Engineer: The target is a peptide ABC transporter substrate-binding protein from Gammaproteobacteria.

Target sequence: MSSIPEKDWKLFRKLQNDLTAKACELIFVKVDELAKNRAGSEHTSYLELYGLIQDEDVKIAEMFNNPTRNNVLLKLVALKSYGVFTDDQFQMFSQETQDRVDSMLELRC

Starting minibinder sequence: SAERELELRMILLIADAVMGNPEKAQRFVKYLEDKGLISKSLAAQAQEILAKKISSPADEERLFSLFGQMFDSIVAKSVEVALEFFKQ

The two are predicted to dock like this:
């Protein structure tokens, strides 16, 4: 079982804070939408918010918990799958790594 | 290639186990042991780590290391027999 190229691991570490901020912003977009539509269904909207945060926390852990050279490919797959990468950010990784991530996404489908 | 497909499928089993869903990985390890693709000792070590909550970097590294050893053992014997597990 192989790690990704060292330059791609270093790139992930360099981008980590920006990726974390983006992931959280995507969650807040969902929170904003849910809050906007709460009138007349406040209890239901609260329960949905609670579920949303629980579900999103699982994704946050998948993307960012305990990255190592050996597991970072999993993090890249999660980040791509959840739409956290900009096109520019993903394209910064080597073609080898981009191909591996895309192949893993196809296998999950 | 068959080796690349197997590697990627094994990494996905690790991902599931790290997320708290080790059942498919546990069934895979047993399948490999039953087919003689890995030793009983390697199978036992893999099952031991899969039975605990994977919550630390050390646990994740141990899991990747064991699956790497399993991958090497499979490649030495039969990638095609291992891949049959995923066709069910």
């Amino acid at each position: 079982m192989s790690s990704i190229p060292e330059k791609d691991w270093k790139l992930f570490r360099k981008l980590q804070n920006d990726l974390t901020a983006k992931a959280c912003e995507l969650i807040f977009v969902k929170v904003d939408e849910l809050a906007k539509n709460r009138a007349g269904s406040e209890h239901t909207s609260y329960l949905e918010l609670y579920g949303l945060i629980q579900d999103e926390d699982v994704k946050i852990a998948e993307m960012f918990n305990n990255p190592t050279r050996n597991n970072v490919l999993l993090k890249l797959v999660a980040l791509k799958s959840y739409g956290v990468f900009t096109d520019d950010q993903f394209q910064m990784f080597s073609q080898e790594t981009q191909d591996r991530v895309d192949s893993m996404l196809e296998l999950r489908c | 290639s068959a080796e690349r497909e197997l590697e990627l499928r094994m990494i996905l089993l690790i991902a599931d186990a790290v997320m708290g869903n080790p059942e498919k990985a546990q069934r895979f390890v047993k399948y490999l042991e039953d087919k003689g693709l890995i030793s009983k000792s390697l199978a036992a070590q893999a099952q031991e780590i899969l039975a605990k909550k994977i919550s630390s970097p050390a646990d994740e590294e141990r899991l990747f290391s064991l699956f790497g050893q399993m991958f090497d053992s499979i490649v030495a014997k039969s990638v095609e027999v291992a891949l049959e597990f995923f066709k069910q």

Analyst: All structures and binding changes here are computed predictions, not measurements.

Engineer: The starting design is our reference, and it has no reliable pose, so the contacts of its Ile11, in helix 1, are unknown. With Ile11Leu, would the binder hold the target more firmly?

Analyst: No, it is predicted to hold less firmly, and the reference stays. This design has no reliable pose either, so the comparison is uncertain and no contact explains it.

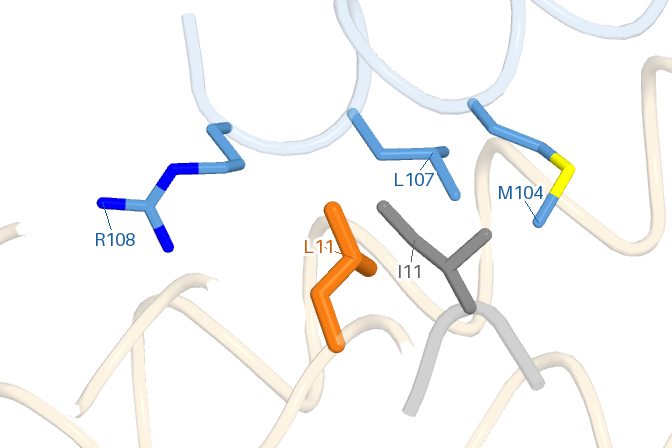
Binder swap Ile11Leu near target Met104, Leu107 and Arg108, with the old side chain gray, the new one orange and target residues blue. Throughout, dashed lines are the polar contacts of just the one model drawn; the description keeps to bonds found in a majority of the models.

Engineer: Are Glu60Pro, Glu61Phe and Phe71Ile, at binder helix 4 positions with no known partners, likely to hurt the interaction?

Analyst: Yes, together they are predicted to hurt it. The pose remains uncertain. Proline can disrupt a helix, and two negative charges disappear, but the blame cannot be assigned to one swap.

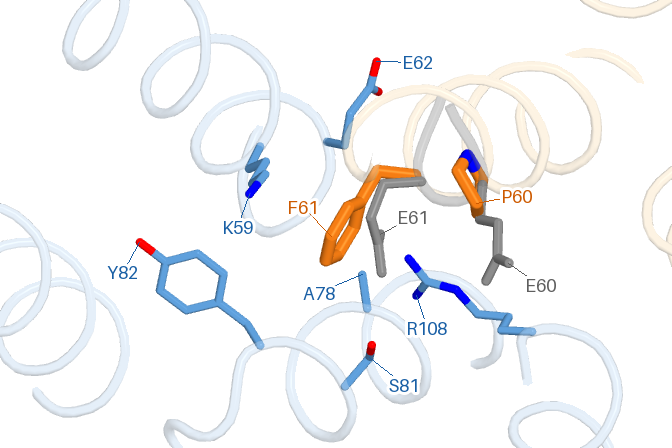
Binder swaps Glu61Phe and Glu60Pro, with target Lys59, Glu62, Tyr82 and Arg108.

Engineer: Binder Pro57, also in helix 4, has no dependable contacts. Does the Pro57Arg design bind more tightly than the reference?

Analyst: No, predicted binding is essentially unchanged, so Pro57 stays. A long, positively charged side chain here leaves the binder's placement unresolved.

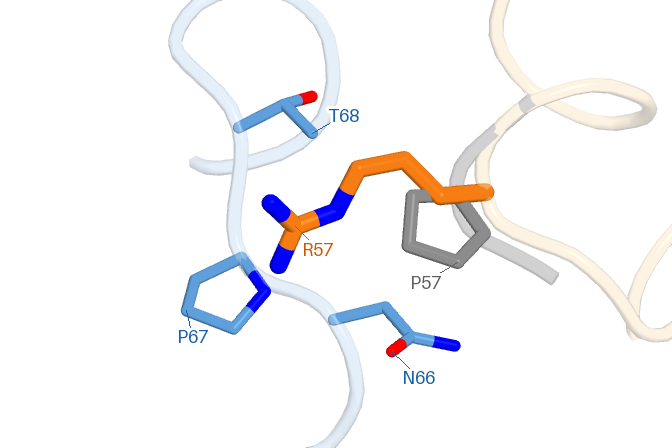
Binder swap Pro57Arg, with target Asn66, Pro67 and Thr68.

Engineer: Suppose the binder takes Leu8Val and Leu12Ala in helix 1 and Phe71Met in helix 4, again with the old contacts unknown. Would it hold on more firmly?

Analyst: No, about as firmly as before, by the prediction, and none is kept. With neither design convincingly docked, this says little about whether those larger side chains matter in a formed interface.

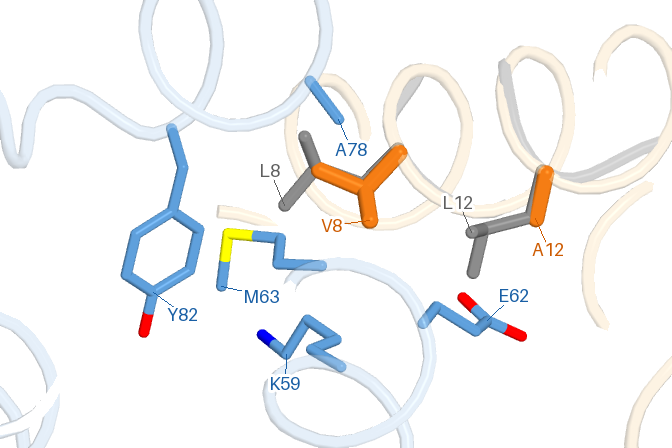
Binder swaps Leu8Val and Leu12Ala, with target Glu62, Met63, Ala78 and Tyr82.

Engineer: Binder Glu7, in helix 1, has no established partner. Is Glu7Leu likely to hurt?

Analyst: Yes, binding is expected to weaken, so Glu7 remains. Leucine gives up glutamate's charge and side-chain hydrogen bonding, but there is no trustworthy pose to show whether that is the cause.

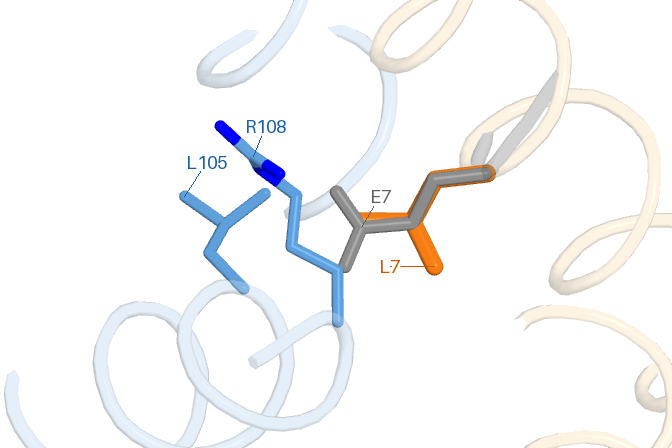
Binder swap Glu7Leu, with target Leu105 and Arg108.

Engineer: Lys53 sits in a binder loop, its contacts equally uncertain. Does the Lys53Pro design bind more tightly than the reference?

Analyst: Yes, it is predicted to bind far more tightly, and it becomes the reference. The binder now has a well-defined pose, yet Pro53 makes no consistent contact with the target. Proline restricts the backbone, so it may steady the loop and help position the binding helices.

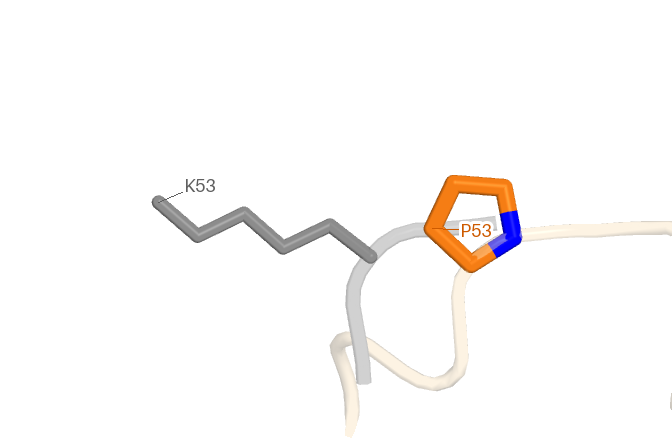
Binder swap Lys53Pro, with no target residue near enough to be drawn.

Engineer: In this reference, binder Ala15 in helix 1 rests against target Leu74. Would Ala15Gly give a firmer hold?

Analyst: No, the predicted hold is far weaker, and the swap is dropped. The pose becomes uncertain again. Glycine removes a methyl group and makes the backbone more flexible, which this particular version of the binder may be unable to afford.

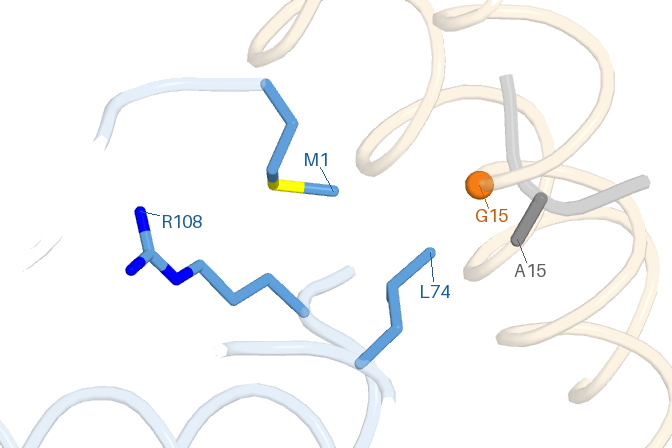
Binder swap Ala15Gly, with target Met1, Leu74 and Arg108.

Engineer: Binder Asp72, in helix 4, only grazes target Met1. Should we expect Asp72Asn to hurt the interaction?

Analyst: Yes, the predicted loss is large, so Asp72 stays. The binder no longer docks reliably. Asparagine keeps roughly the same shape without the charge, suggesting that the charge matters, perhaps within the binder itself. The faint target contact does not explain the result.

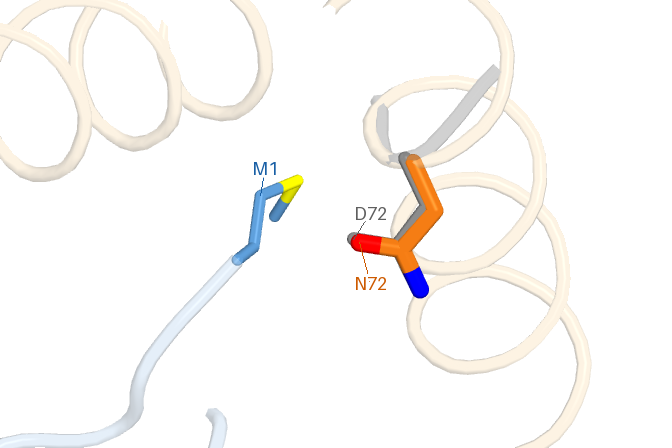
Binder swap Asp72Asn, with target Met1.

Engineer: In binder helix 1, Arg9 lies against target Leu107, and Ile11 against target Met1, Leu74 and Met104. Binder Phe71, in helix 4, also meets Met1. Does a design with Arg9His, Ile11Leu and Phe71Leu bind more tightly than the reference?

Analyst: Yes, far more tightly in the prediction, and all three join Pro53 in the reference. His9 keeps the contact with Leu107, Leu71 keeps Met1, and Leu11 touches Met1 and Met104 but no longer Leu74. With no new partners for these residues, a better fit against the same nonpolar side chains is a plausible reason. This design alone cannot divide the credit.

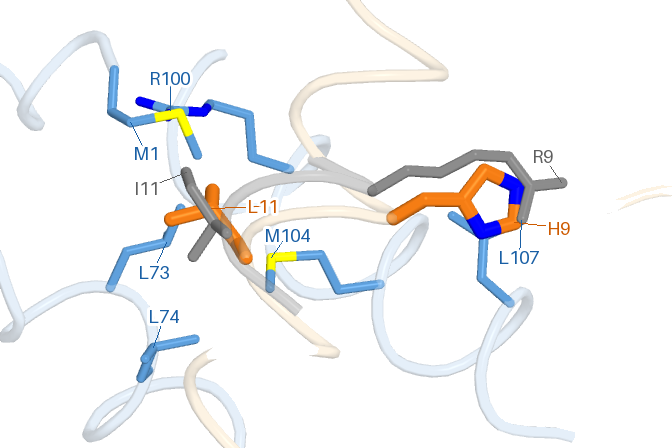
Binder swaps Ile11Leu and Arg9His, with target Met1, Leu74, Met104 and Leu107.

Engineer: In binder helix 1, Met10 brushes target Met1 and Asp16 forms a salt bridge with target Arg108. In helix 4, Glu61 hydrogen-bonds to target Thr68 and Asn70. With Met10Leu, Asp16Glu and Glu61Asp, would the binder hold more firmly?

Analyst: No, it is modelled as holding far less firmly, and the reference stands. Leu10 settles against Met1, but neither Glu16 nor Asp61 keeps a stable target contact. Both acids retain their charge while changing length by one carbon, so these polar contacts probably depend on reach, although no swap is isolated here.

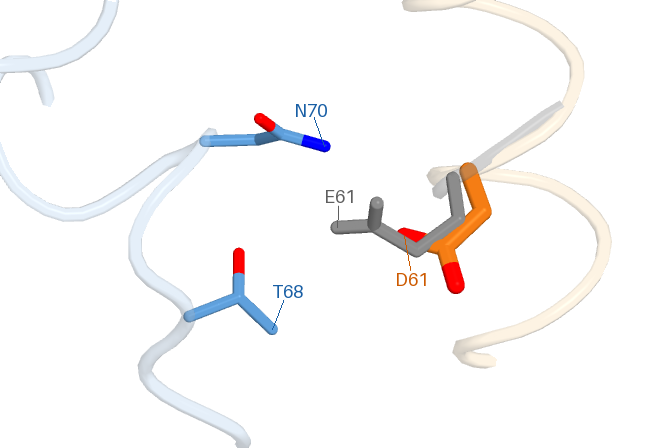
Binder swap Glu61Asp, with target Thr68 and Asn70.

Engineer: Along binder helix 1, His9 touches target Leu107, Leu11 sits against target Met1 and Met104, and Asp16 pairs with target Arg108. Are His9Asn, Leu11Phe and Asp16Pro likely to do harm?

Analyst: Yes, predicted binding falls sharply, and none is carried forward. No dependable pose remains. Proline cannot form the salt bridge and may distort the helix, phenylalanine may crowd the methionines, and asparagine offers Leu107 less surface. Any of these could contribute.

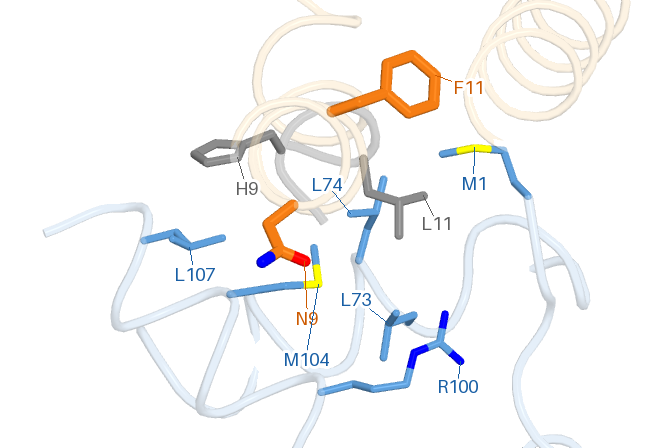
Binder swaps Leu11Phe and His9Asn, with target Met1, Leu74, Met104 and Leu107.

Engineer: Binder Met19, in helix 1, lies against target Glu62, while binder Leu11 and Leu71 share target Met1, and Leu11 also reaches Met104. Does combining Leu11Ile, Met19Gln and Leu71Phe give tighter binding than the reference?

Analyst: No, computed binding is far weaker, so the reference is unchanged. The binder's placement becomes uncertain. Two of the swaps restore starting residues around Met1 and may undo a favorable fit, but their effect is mixed with that of Met19Gln.

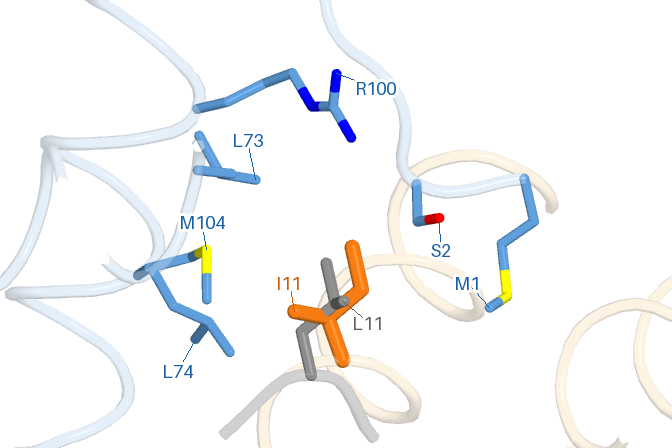
Binder swap Leu11Ile, with target Met1, Ser2, Leu74 and Met104.

Engineer: Then take Met19Gln alone, changing just the binder residue that leans on target Glu62. Would that hold the target more firmly?

Analyst: No, far less firmly according to the prediction, so Met19 stays. Gln19 does hydrogen-bond to Glu62, but binder Arg4 now sits near target Arg100, bringing two positive charges together. The new bond may not repay the loss of methionine's packing and the cost of stripping water from polar groups, and the repulsion could add to the penalty.

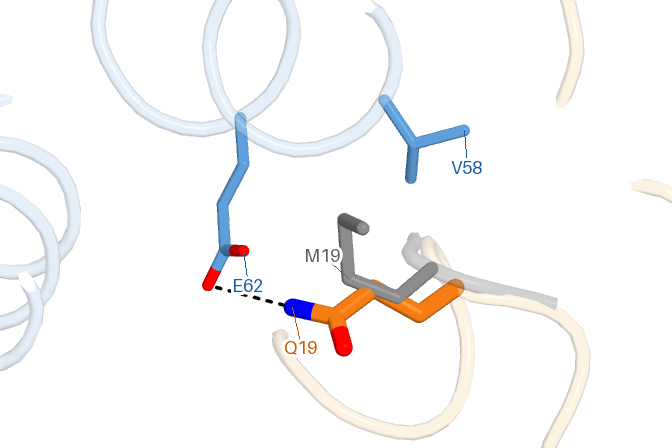
Binder swap Met19Gln, with target Val58 and Glu62.

Engineer: Binder Ala15 still rests on target Leu74, in a reference that now carries His9, Leu11 and Leu71. Is Ala15Gly likely to hurt here?

Analyst: No, it is predicted to help, and Gly15 enters the reference. Glycine only skims Leu74, and binder Leu12 loses its contact with target Leu107, so the contacts do not explain the gain. Perhaps the smaller residue lets the repacked helix settle differently. The same swap is strongly unfavorable without those three changes, so its effect depends on the surrounding sequence.

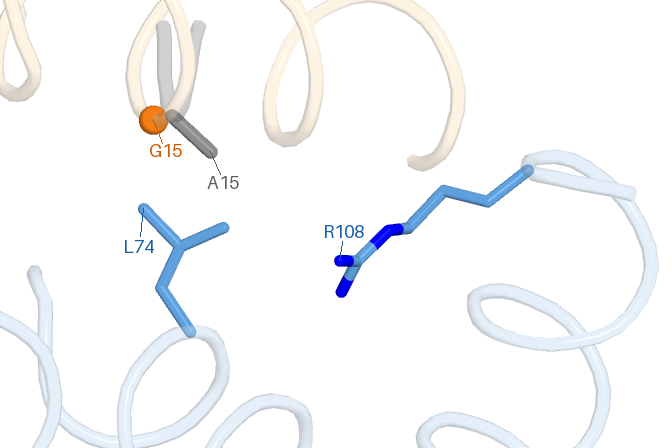
Binder swap Ala15Gly, with target Leu74 and Arg108.

Engineer: Binder Leu11 continues to touch target Met1 and Met104. Does a design with only Leu11Ile bind more tightly than this reference?

Analyst: No, predicted binding is far weaker, and Leu11 is kept. Ile11 touches both methionines and adds target Leu74, and binder Phe64 gains a contact with Met1, but binder Glu61 loses its hydrogen bond to target Asn70. Isoleucine branches closer to the backbone and may shift how the helices sit. Leucine's advantage appears to need this interface, since Ile11Leu fares worse in the poorly docked starting design.

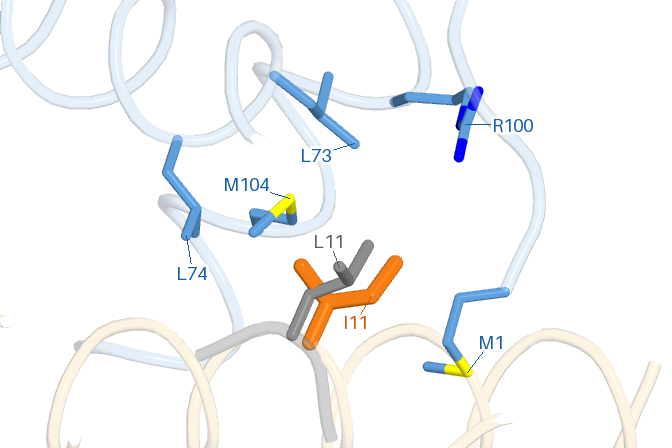
Binder swap Leu11Ile, with target Met1, Leu73, Leu74 and Met104.

Engineer: In binder helix 1, Leu8 contacts target Met104, Leu11 contacts target Met1 and Met104, and Gly15 hardly reaches target Leu74. Would Leu8Ile, Leu11Val and Gly15Ile make the hold firmer?

Analyst: No, the expected hold is far weaker, and all three are dropped. There is no convincing pose. Each new side chain branches right beside the backbone, which may hinder close helix packing, and Ile15 adds bulk where glycine has none. Their separate effects are unknown.

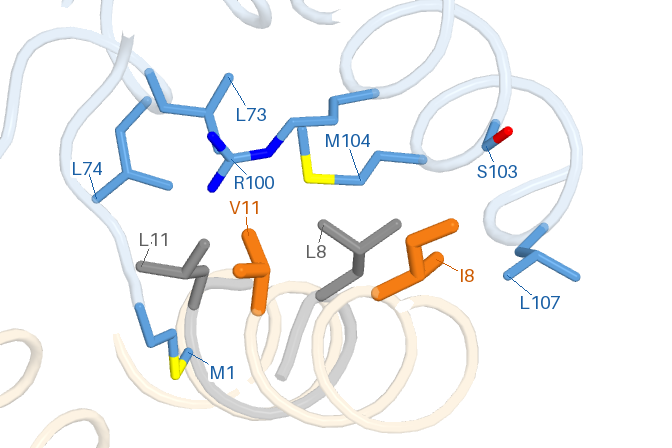
Binder swaps Leu11Val and Leu8Ile, with target Met1, Leu74, Met104 and Leu107.

Engineer: In binder helix 1, Glu5 lightly touches target Leu107, and Leu12 lies against target Met104 and Arg108. In helix 4, Phe64 rests on target Asn70 and Asn71. Are Glu5Gln, Leu12Asp and Phe64Ser likely to hurt the interaction?

Analyst: Yes, they are predicted to hurt it greatly, so the reference stays. The binder cannot be placed reliably. Aspartate might in principle pair with Arg108, but it also puts a charge beside nonpolar Met104, while serine removes a broad aromatic surface. Lost packing is a reasonable guess, without singling out one swap.

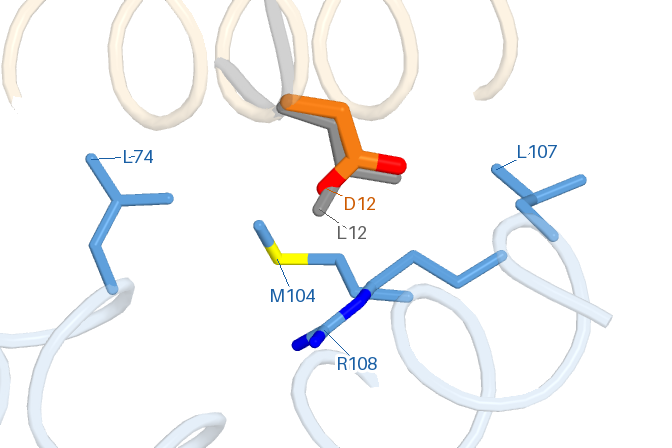
Binder swap Leu12Asp, with target Leu74, Met104, Leu107 and Arg108.

Engineer: Which design comes out best overall?

Analyst: The one carrying Arg9His, Ile11Leu, Ala15Gly, Lys53Pro and Phe71Leu. It has a confidently modelled interface and is predicted to bind far better than the start.

Its sequence is: SAERELELHMLLLIGDAVMGNPEKAQRFVKYLEDKGLISKSLAAQAQEILAKPISSPADEERLFSLFGQMLDSIVAKSVEVALEFFKQ

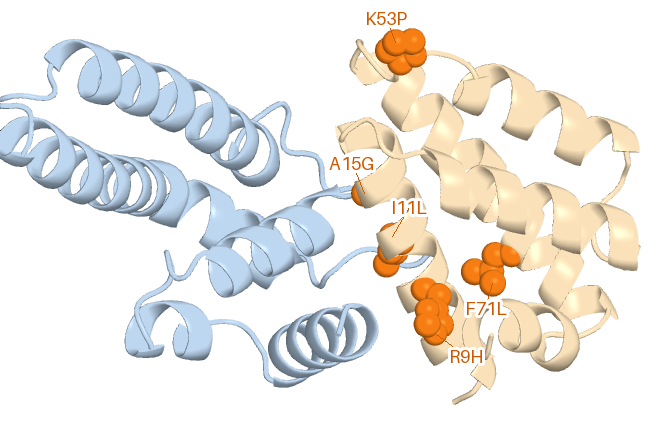
The whole final complex, with the target pale blue, the binder pale orange and the side chains that differ from the start as orange spheres.

Engineer: What does this target want from a binder?

Analyst: The predictions favor a closely fitted, largely nonpolar face on binder helix 1. Leu8, Leu11 and Leu12 gather around target Met104, with Leu12 also reaching target Arg108. His9 meets target Leu107, and Met19 meets target Glu62. Target Met1 is held by binder Leu11, Leu71 and Glu7, and Glu7 also hydrogen-bonds to target Ser2.

On binder helix 4, they favor glutamates at 60 and 61, hydrogen-bonding to target Asn71 and Asn70 respectively, with aromatic Phe64 against both asparagines and Pro57 against target Asn66. They also favor proline at loop position 53, and glycine at 15 once His9, Leu11 and Leu71 are present.

In the docked binder, single swaps argue against isoleucine at 11, glutamine at 19 and asparagine at 72. Combined swaps caution, less specifically, against changing the length of Asp16 or Glu61, putting proline or more backbone-adjacent branching into helix 1, and making Leu12 or Phe64 polar. An added contact or hydrogen bond is not enough by itself to improve predicted binding.